# Fitting a minibinder to a Pasteurellaceae conjugative element protein

How can a small protein cover a surface where greasy side chains lie among charges and exposed backbone? Burying the former is generally favorable, but polar groups that lose their water need new partners. An 84-residue minibinder faces this problem on a TIGR03757 family integrating conjugative element protein from Pasteurellaceae.

Target sequence: MRRILLSTVLLFLSYYGYTKENSSVMVTVYTTQNYPIKNTNLADYIYQLDAVEIIEEQISQSLGQDPLIAEKQAKRLMQDKSWVNFQNQLIQAYHGVTKGWKNGIMKVPAIVFNEDSPNPSVIYGEQDVAKAISLYKSHQ

Starting binder: GPLPRVRDLRLPFEDDPEFLAELAEADEEDGESMLEVMYKYRAERRKAGKPIPKVVLVPDSESEALFAAAFGDDDDDDFVFEAV

Predicted complex (target, then binder):
């Protein structure tokens, strides 16, 4: 006489791990305006760490120098659809700051391989993602 | 010649552990939470009459080209986030 065991099946969505196959490498770039990056299409993530300052300077320049006029212009900007684009850019820039801090990125430019793994690797001073990938693979 | 191949980086509020912890927690929630943390800390600095810190490249960097140096025979010896 066999009993059927009732078990609760917990569906795990292991999406995140599966997007990285054995031969694939996650490539993350940390940089600033001073270090333009080549072959950016080969990176999975690119963080412009000075983007907050760039975006805020653009907003400040558009507001004029007279405080009364600048306040009125800021209110109109916040009601315009372009403001949503500025907000999204700021959010992405702060993601980069947070990721850089969490991963100990204290120098730029930096190209990080397998950033969220137990053993990430970083190349500093290389601005060409294709070269960085080649260097990384030659050291495997 | 342009800038040195590598420059040292200073992040805003990098020496404020409460900020860094709040920002990291907000990043796990959503981007609007991150903006709220940043606006909170910036507003506190303005109210106190203090400057808002920025991302800065260190002017007198040691001018090192760190080229594959971190990938030697040991994957974990050069990366701060592998824990000390």
């Amino acid at each position: 006489m066999r009993r059927i065991l009732l078990s609760t099946v917990l569906l795990f969505l292991s999406y995140y791990g599966y997007t990285k196959e054995n031969s694939s490498v996650m490539v993350t770039v940390y940089t600033t305006q001073n270090y333009p990056i080549k072959n950016t299409n080969l990176a999975d993530y690119i963080y412009q760490l000075d983007a907050v300052e760039i975006i805020e300077e653009q907003i400040s320049q558009s507001l004029g120098q007279d405080p009364l006029i600048a306040e009125k212009q800021a209110k109109r900007l916040m009601q315009d659809k372009s403001w949503v684009n500025f907000q999204n850019q700021l959010i992405q820039a702060y993601h980069g700051v947070t990721k850089g801090w969490k991963n100990g990125i204290m120098k730029v430019p930096a190209i990080v391989f397998n950033e969220d793994s137990p053993n990430p690797s970083v190349i500093y001073g290389e601005q060409d993602v294709a070269k960085a990938i080649s260097l990384y693979k030659s050291h495997q | 010649g342009p800038l040195p191949r590598v420059r040292d980086l200073r992040l805003p509020f990098e020496d404020d552990p409460e900020f860094l912890a709040e920002l990291a927690e907000a990043d796990e929630e959503d981007g609007e939470s991150m903006l709220e943390v940043m606006y909170k800390y910036r507003a506190e600095r303005r109210k106190a009459g203090k400057p808002i810190p920025k991302v800065v490249l260190v002017p007198d960097s040691e001018s090192e080209a760190l080229f594959a140096a971190a990938f030697g025979d040991d994957d974990d010896d050069d990366f701060v986030f592998e824990a000390v």

Every structure here, and every gain, loss or tie, is computed rather than measured. Mutations always belong to the binder, and each variant is built from and compared with the current lead, initially the starting design.

## 1. p.Glu28Tyr

Binder Glu28, in the first helix, only grazes target Lys102, so what does p.Glu28Tyr do? The modelled interface deteriorates. Tyrosine reaches target His95, but the binder shifts and its Asp27 loses a hydrogen bond to that histidine, possibly outweighing the gain.

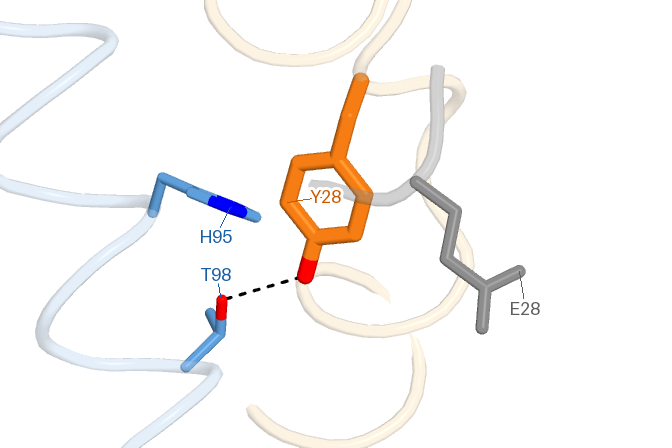
The p.Glu28Tyr site by target His95 and Thr98, with the old binder overlaid on the new pose (old side chain gray, new orange, target blue). The close-ups each come from a single predicted structure, whose polar contacts are dashed; some don't hold up in repeat predictions, and the text doesn't count them.

## 2. p.Val55Tyr

Binder loop residue Val55 touches target Leu49, Asp50 and Glu53, and its backbone hydrogen-bonds to Glu53. How does p.Val55Tyr fare? It is predicted to be damaging. No reliable binding arrangement emerges, so crowding by the ring is only a guess.

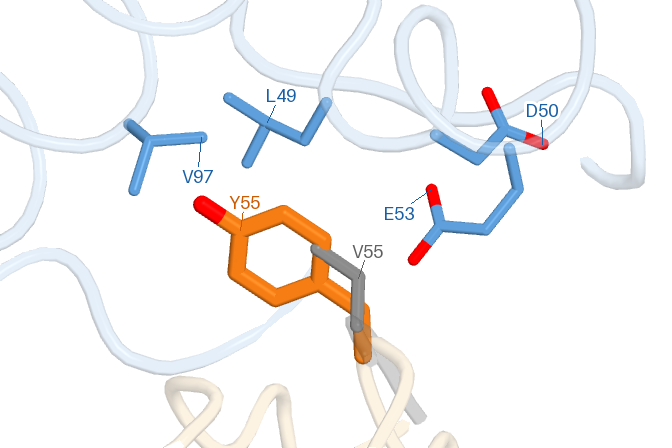
The p.Val55Tyr site with target Leu49, Asp50, Glu53 and Val97.

## 3. p.Arg7Met + p.Leu11Tyr

In the binder's loops, Arg7 lies against target Tyr35 and pairs backbones with target Val108, while Leu11 touches target Trp101. What follows from p.Arg7Met + p.Leu11Tyr? The modelled interface improves, making this the current lead.

Met7 keeps arginine's contacts. In a shifted pose, Tyr11 meets target Val97, Gly100, Trp101, Ile105 and Met106, hydrogen-bonding to backbone there. Broader coverage may help, but neither mutation can be credited alone.

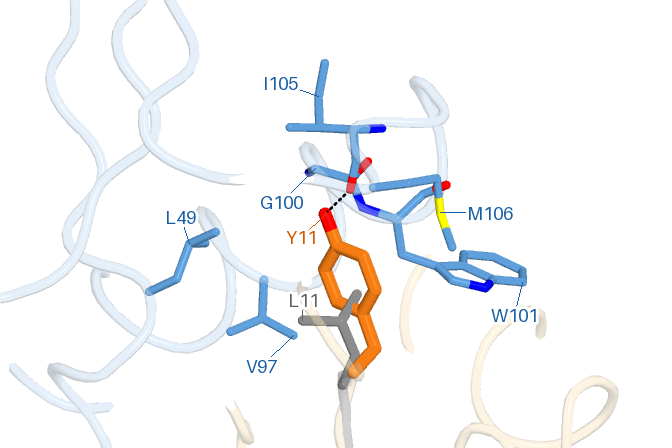
The p.Leu11Tyr site with target Leu49, Val97, Gly100, Trp101, Ile105 and Met106.

## 4. p.Asp27Tyr

Asp27, in the binder's first helix, now hydrogen-bonds to target His95 and Thr98. What happens when p.Asp27Tyr swaps its charge for a ring? The variant is predicted to bind more tightly and becomes the current lead. Tyr27 rests against target Ile91 and His95, and covering this stretch of helix apparently outweighs the lost hydrogen bonds.

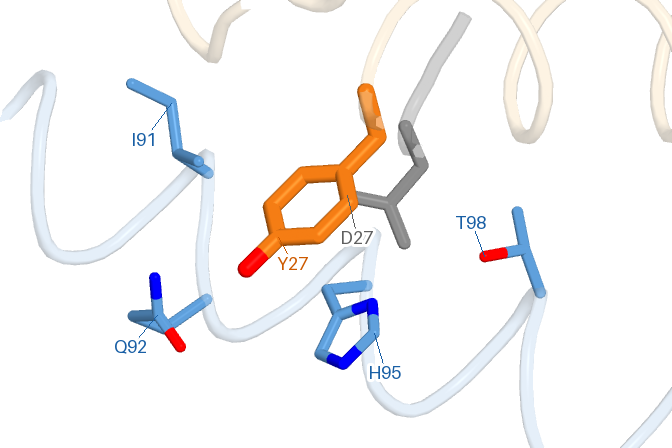
The p.Asp27Tyr site with target Ile91, Gln92, His95 and Thr98.

## 5. p.Tyr11Asn + p.Pro17Leu

Binder Tyr11 spans target Val97, Gly100, Trp101 and Ile105, and Pro17, in the first helix, also touches Trp101. How does the interface take p.Tyr11Asn + p.Pro17Leu? In the model, it deteriorates sharply. Both new residues touch only target Trp101. Small, polar asparagine probably suits this greasy patch poorly, though replacing proline may also contribute.

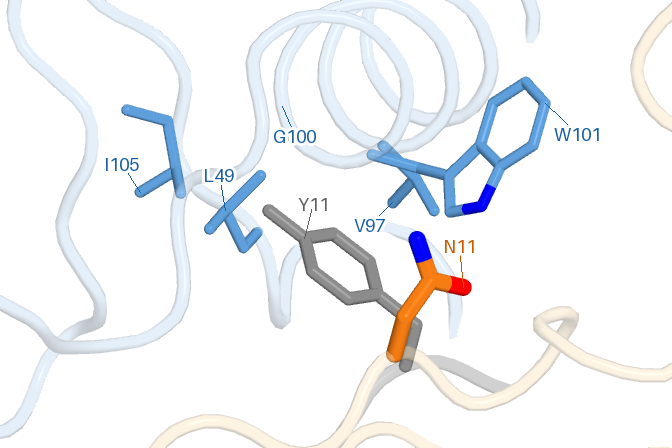
The p.Tyr11Asn site with target Leu49, Val97, Gly100, Trp101 and Ile105.

## 6. p.Leu9Met + p.Val84Ala

Leu9, in the binder's first strand, contacts target Leu49, Met106, Lys107 and Val108, while terminal Val84 touches target Asn103 and Pro120. What comes of p.Leu9Met + p.Val84Ala? The pair is predicted to diminish binding.

Met9 preserves a backbone bond to target Met106 but nestles only against Leu49, and Ala84 trades its packing for a backbone bond to Pro120. Lost packing at either position could be responsible.

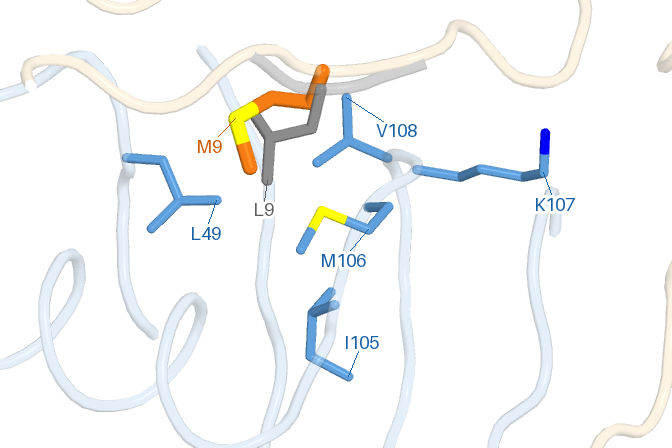
The p.Leu9Met site with target Leu49, Ile105, Met106, Lys107 and Val108.

## 7. p.Tyr27Ile

With binder Tyr27 covering target Ile91 and His95, what is the effect of p.Tyr27Ile? The variant is predicted to bind more weakly. Isoleucine leaves both partners and touches target Thr98, suggesting that the ring's reach and shape matter beyond simple greasiness.

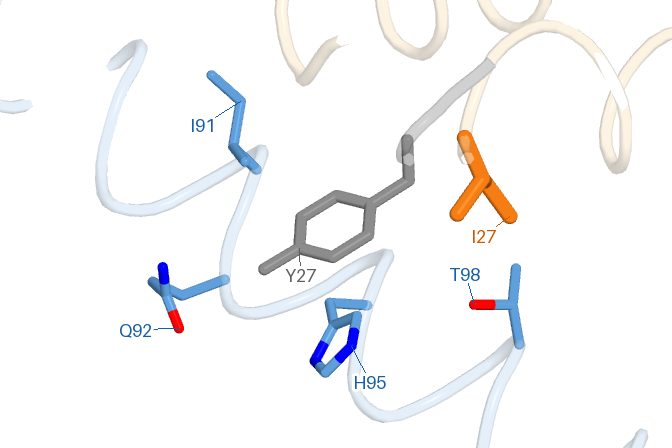
The p.Tyr27Ile site with target Ile91, Gln92, His95 and Thr98.

## 8. p.Met7Glu

Binder Met7 lies against target Tyr35 and bonds to the Val108 backbone. Where does p.Met7Glu leave the design? It is predicted to be severely damaging, and the model finds no dependable pose. Holding a carboxylate against the aromatic ring may be costly.

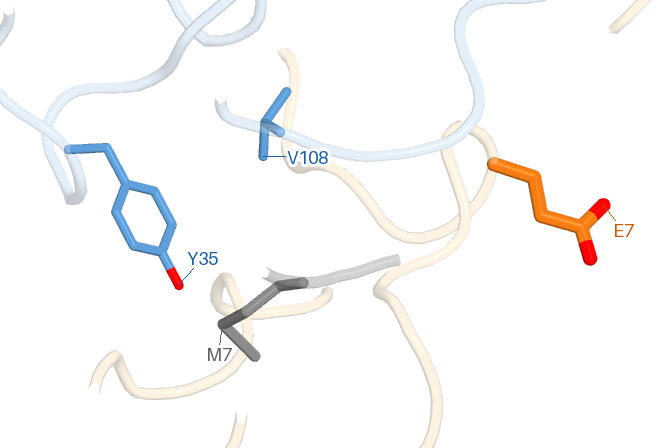
The p.Met7Glu variant overlaid on the earlier pose, with target Tyr35 and Val108.

## 9. p.Leu3Glu

Near the binder's N-terminus, Leu3 contacts target Asn34 and Tyr35. How does this loop respond to p.Leu3Glu? Predicted binding falls steeply. Glutamate merely brushes Asn34, and binder Leu57 also loses that partner. The charged group probably prefers water to this uncharged surface.

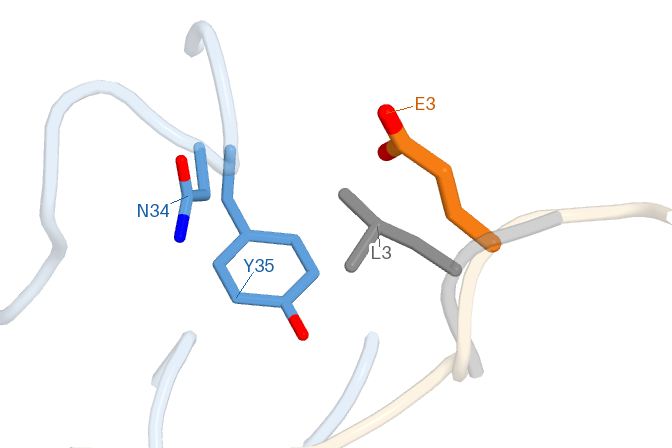
The p.Leu3Glu site with target Asn34 and Tyr35.

## 10. p.Arg5Gln

Binder loop residue Arg5 hydrogen-bonds to the backbone of target Gly125 but sits near the like charge of target Lys131. Which way does p.Arg5Gln tip the balance? The modelled interface deteriorates. Glutamine only skims target Tyr35, Val108, Pro109 and Gly125, so the lost bond seems to matter more than any relieved repulsion.

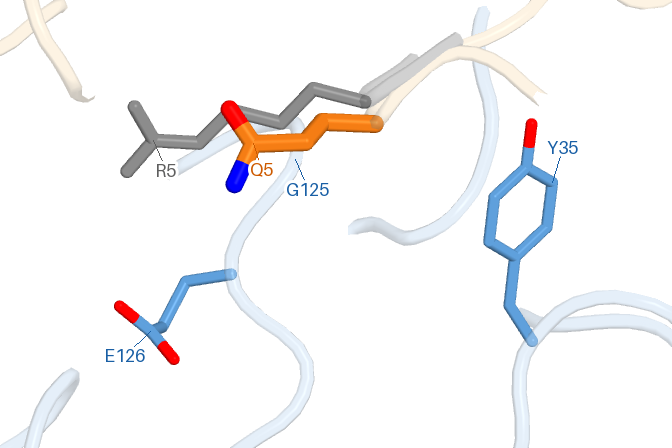
The p.Arg5Gln site with target Tyr35, Gly125 and Glu126.

## 11. p.Val6Ala

Next along the binder, Val6 leans on target Lys107. What does trimming it with p.Val6Ala do? The mutation is predicted to diminish binding. Alanine still touches Lys107, and although binder Leu23 loses target Tyr94, the contacts offer no clear explanation.

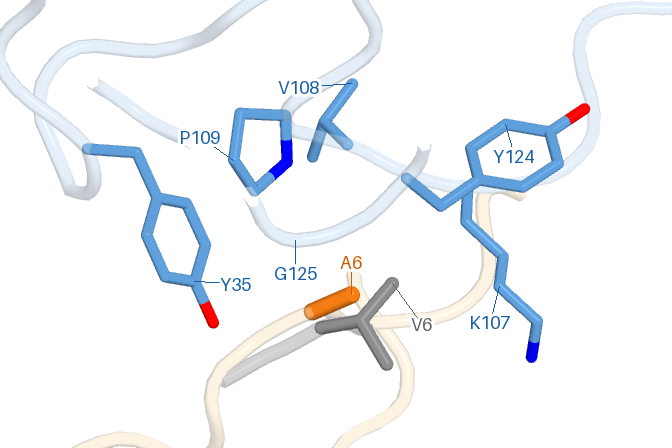
The p.Val6Ala site with target Tyr35, Lys107, Val108, Pro109, Tyr124 and Gly125.

## 12. p.Leu3Gln + p.Ala83Ser

Binder Leu3 touches target Asn34 and Tyr35, while Ala83, in the tail, hardly reaches target Pro120. How does p.Leu3Gln + p.Ala83Ser compare? The pair is predicted to be tolerated, with no clear gain, so the current lead stays.

Gln3 keeps both contacts and hydrogen-bonds to the Asn34 backbone, while Ser83 finds no lasting partner. Glutamate's trouble at position 3 thus probably reflects charge rather than polarity.

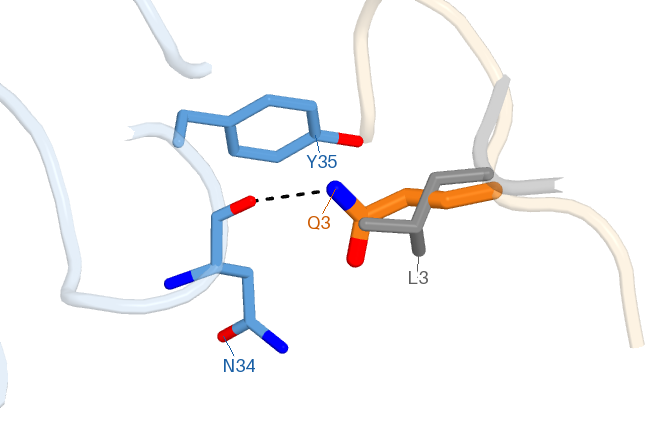
The p.Leu3Gln site with target Asn34 and Tyr35.

## 13. p.Met7Leu

Binder Met7 still adjoins target Tyr35 and Val108, so what does the conservative p.Met7Leu bring? The variant is predicted to bind far more weakly. Leucine keeps both contacts, but binder Val55, Leu57 and Phe79 lose target Leu49, Asn34 and Ile123, respectively. Perhaps branching seats the binder less well than methionine's flexible chain.

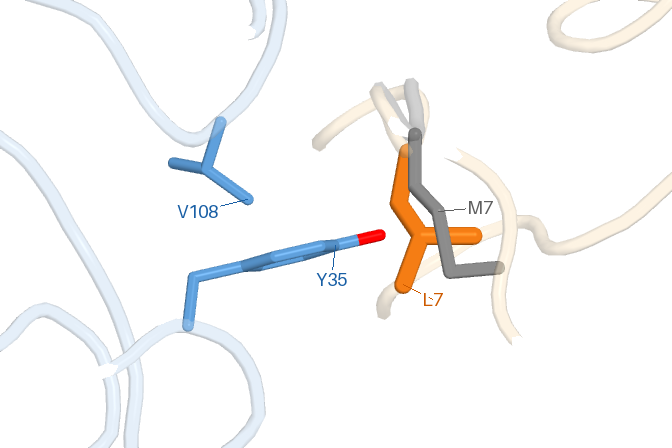
The p.Met7Leu site with target Tyr35 and Val108.

## 14. p.Asp60Tyr

Binder loop residue Asp60 forms a salt bridge with target Lys107. What results from p.Asp60Tyr? The modelled interface deteriorates. Tyrosine makes only glancing contact with the lysine, and losing the charge pair is the likely cost.

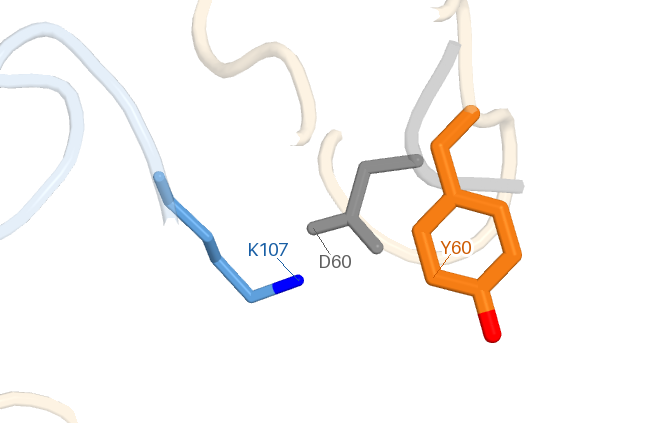
The p.Asp60Tyr site with target Lys107.

## 15. p.Tyr11Ile

Binder Tyr11 touches target Val97 and hydrogen-bonds to the backbone of target Gly100, Trp101 and Ile105. What does p.Tyr11Ile make of this position? It is predicted to boost binding and becomes the current lead.

Isoleucine contacts just Val97 and Trp101, so tyrosine's hydrogen bonds appear dispensable. A compact hydrophobic group may fit better, though the contacts alone do not explain the gain.

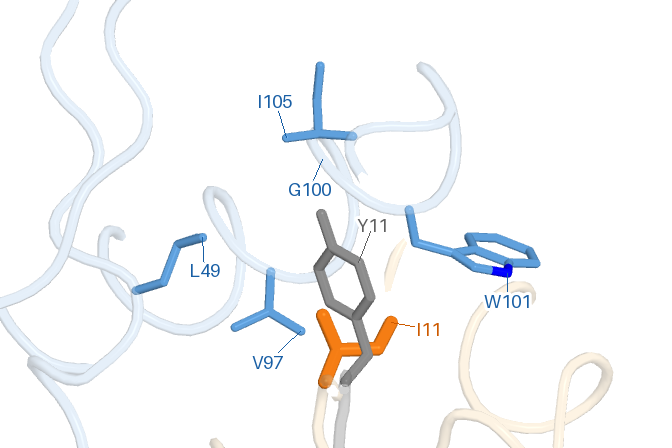
The p.Tyr11Ile site with target Leu49, Val97, Gly100, Trp101 and Ile105.

## 16. p.Phe79Tyr

Binder loop residue Phe79 rests on target Ser121. What does adding a hydroxyl through p.Phe79Tyr change? Predicted binding is about the same, and the current lead stays. Tyrosine only brushes target Ile123 and Tyr124, suggesting a loosely held edge of the interface.

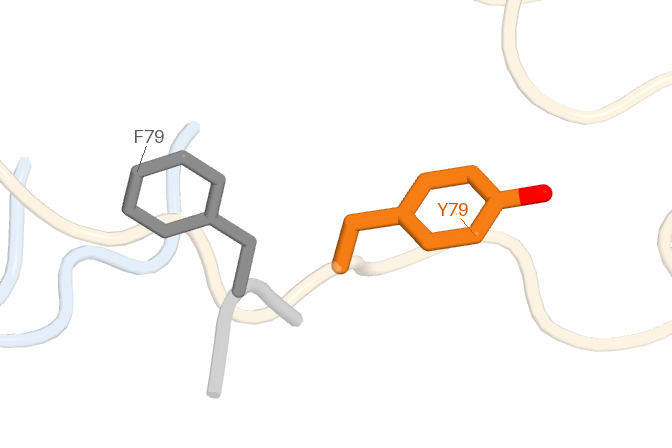
The p.Phe79Tyr site, with the old binder overlaid on the new pose and no target residue close enough to draw.

## What this target wants from a binder

The best design is variant 15, carrying p.Arg7Met + p.Leu11Ile + p.Asp27Tyr. It is predicted to bind far more tightly than the starting design, with a confidently modelled interface.

Final binder: GPLPRVMDLRIPFEDDPEFLAELAEAYEEDGESMLEVMYKYRAERRKAGKPIPKVVLVPDSESEALFAAAFGDDDDDDFVFEAV

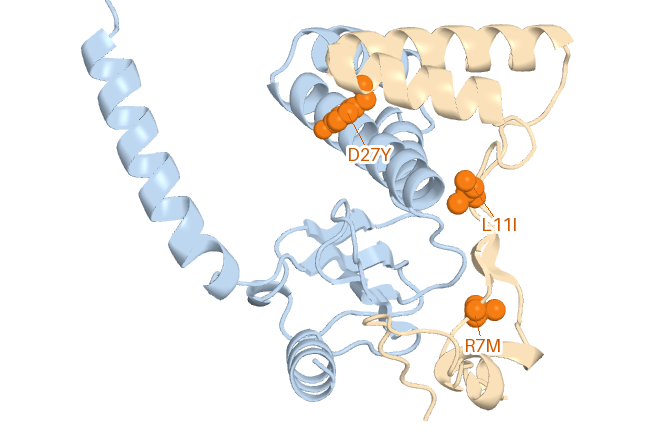
The final complex, with the target pale blue, the binder pale orange and side chains that differ from the start as orange spheres.

Along the target's helix, the predictions favor an aromatic ring at binder position 27, against Ile91 and His95, and a compact hydrophobic residue at position 11, against Val97 and Trp101. Around target Tyr35, they favor methionine at binder position 7 and uncharged leucine or glutamine at position 3.

They also favor keeping binder Met7 and Leu9 paired with the backbone of target Val108 and Met106, binder Arg5 available to target Gly125, binder Asp60 opposite target Lys107, and valine at binder positions 6 and 55.

The predictions disfavor glutamate at binder positions 3 and 7, leucine at 7, isoleucine at 27, and tyrosine at 28, 55 or 60. Side-chain fit appears to matter more here than a longer list of contacts.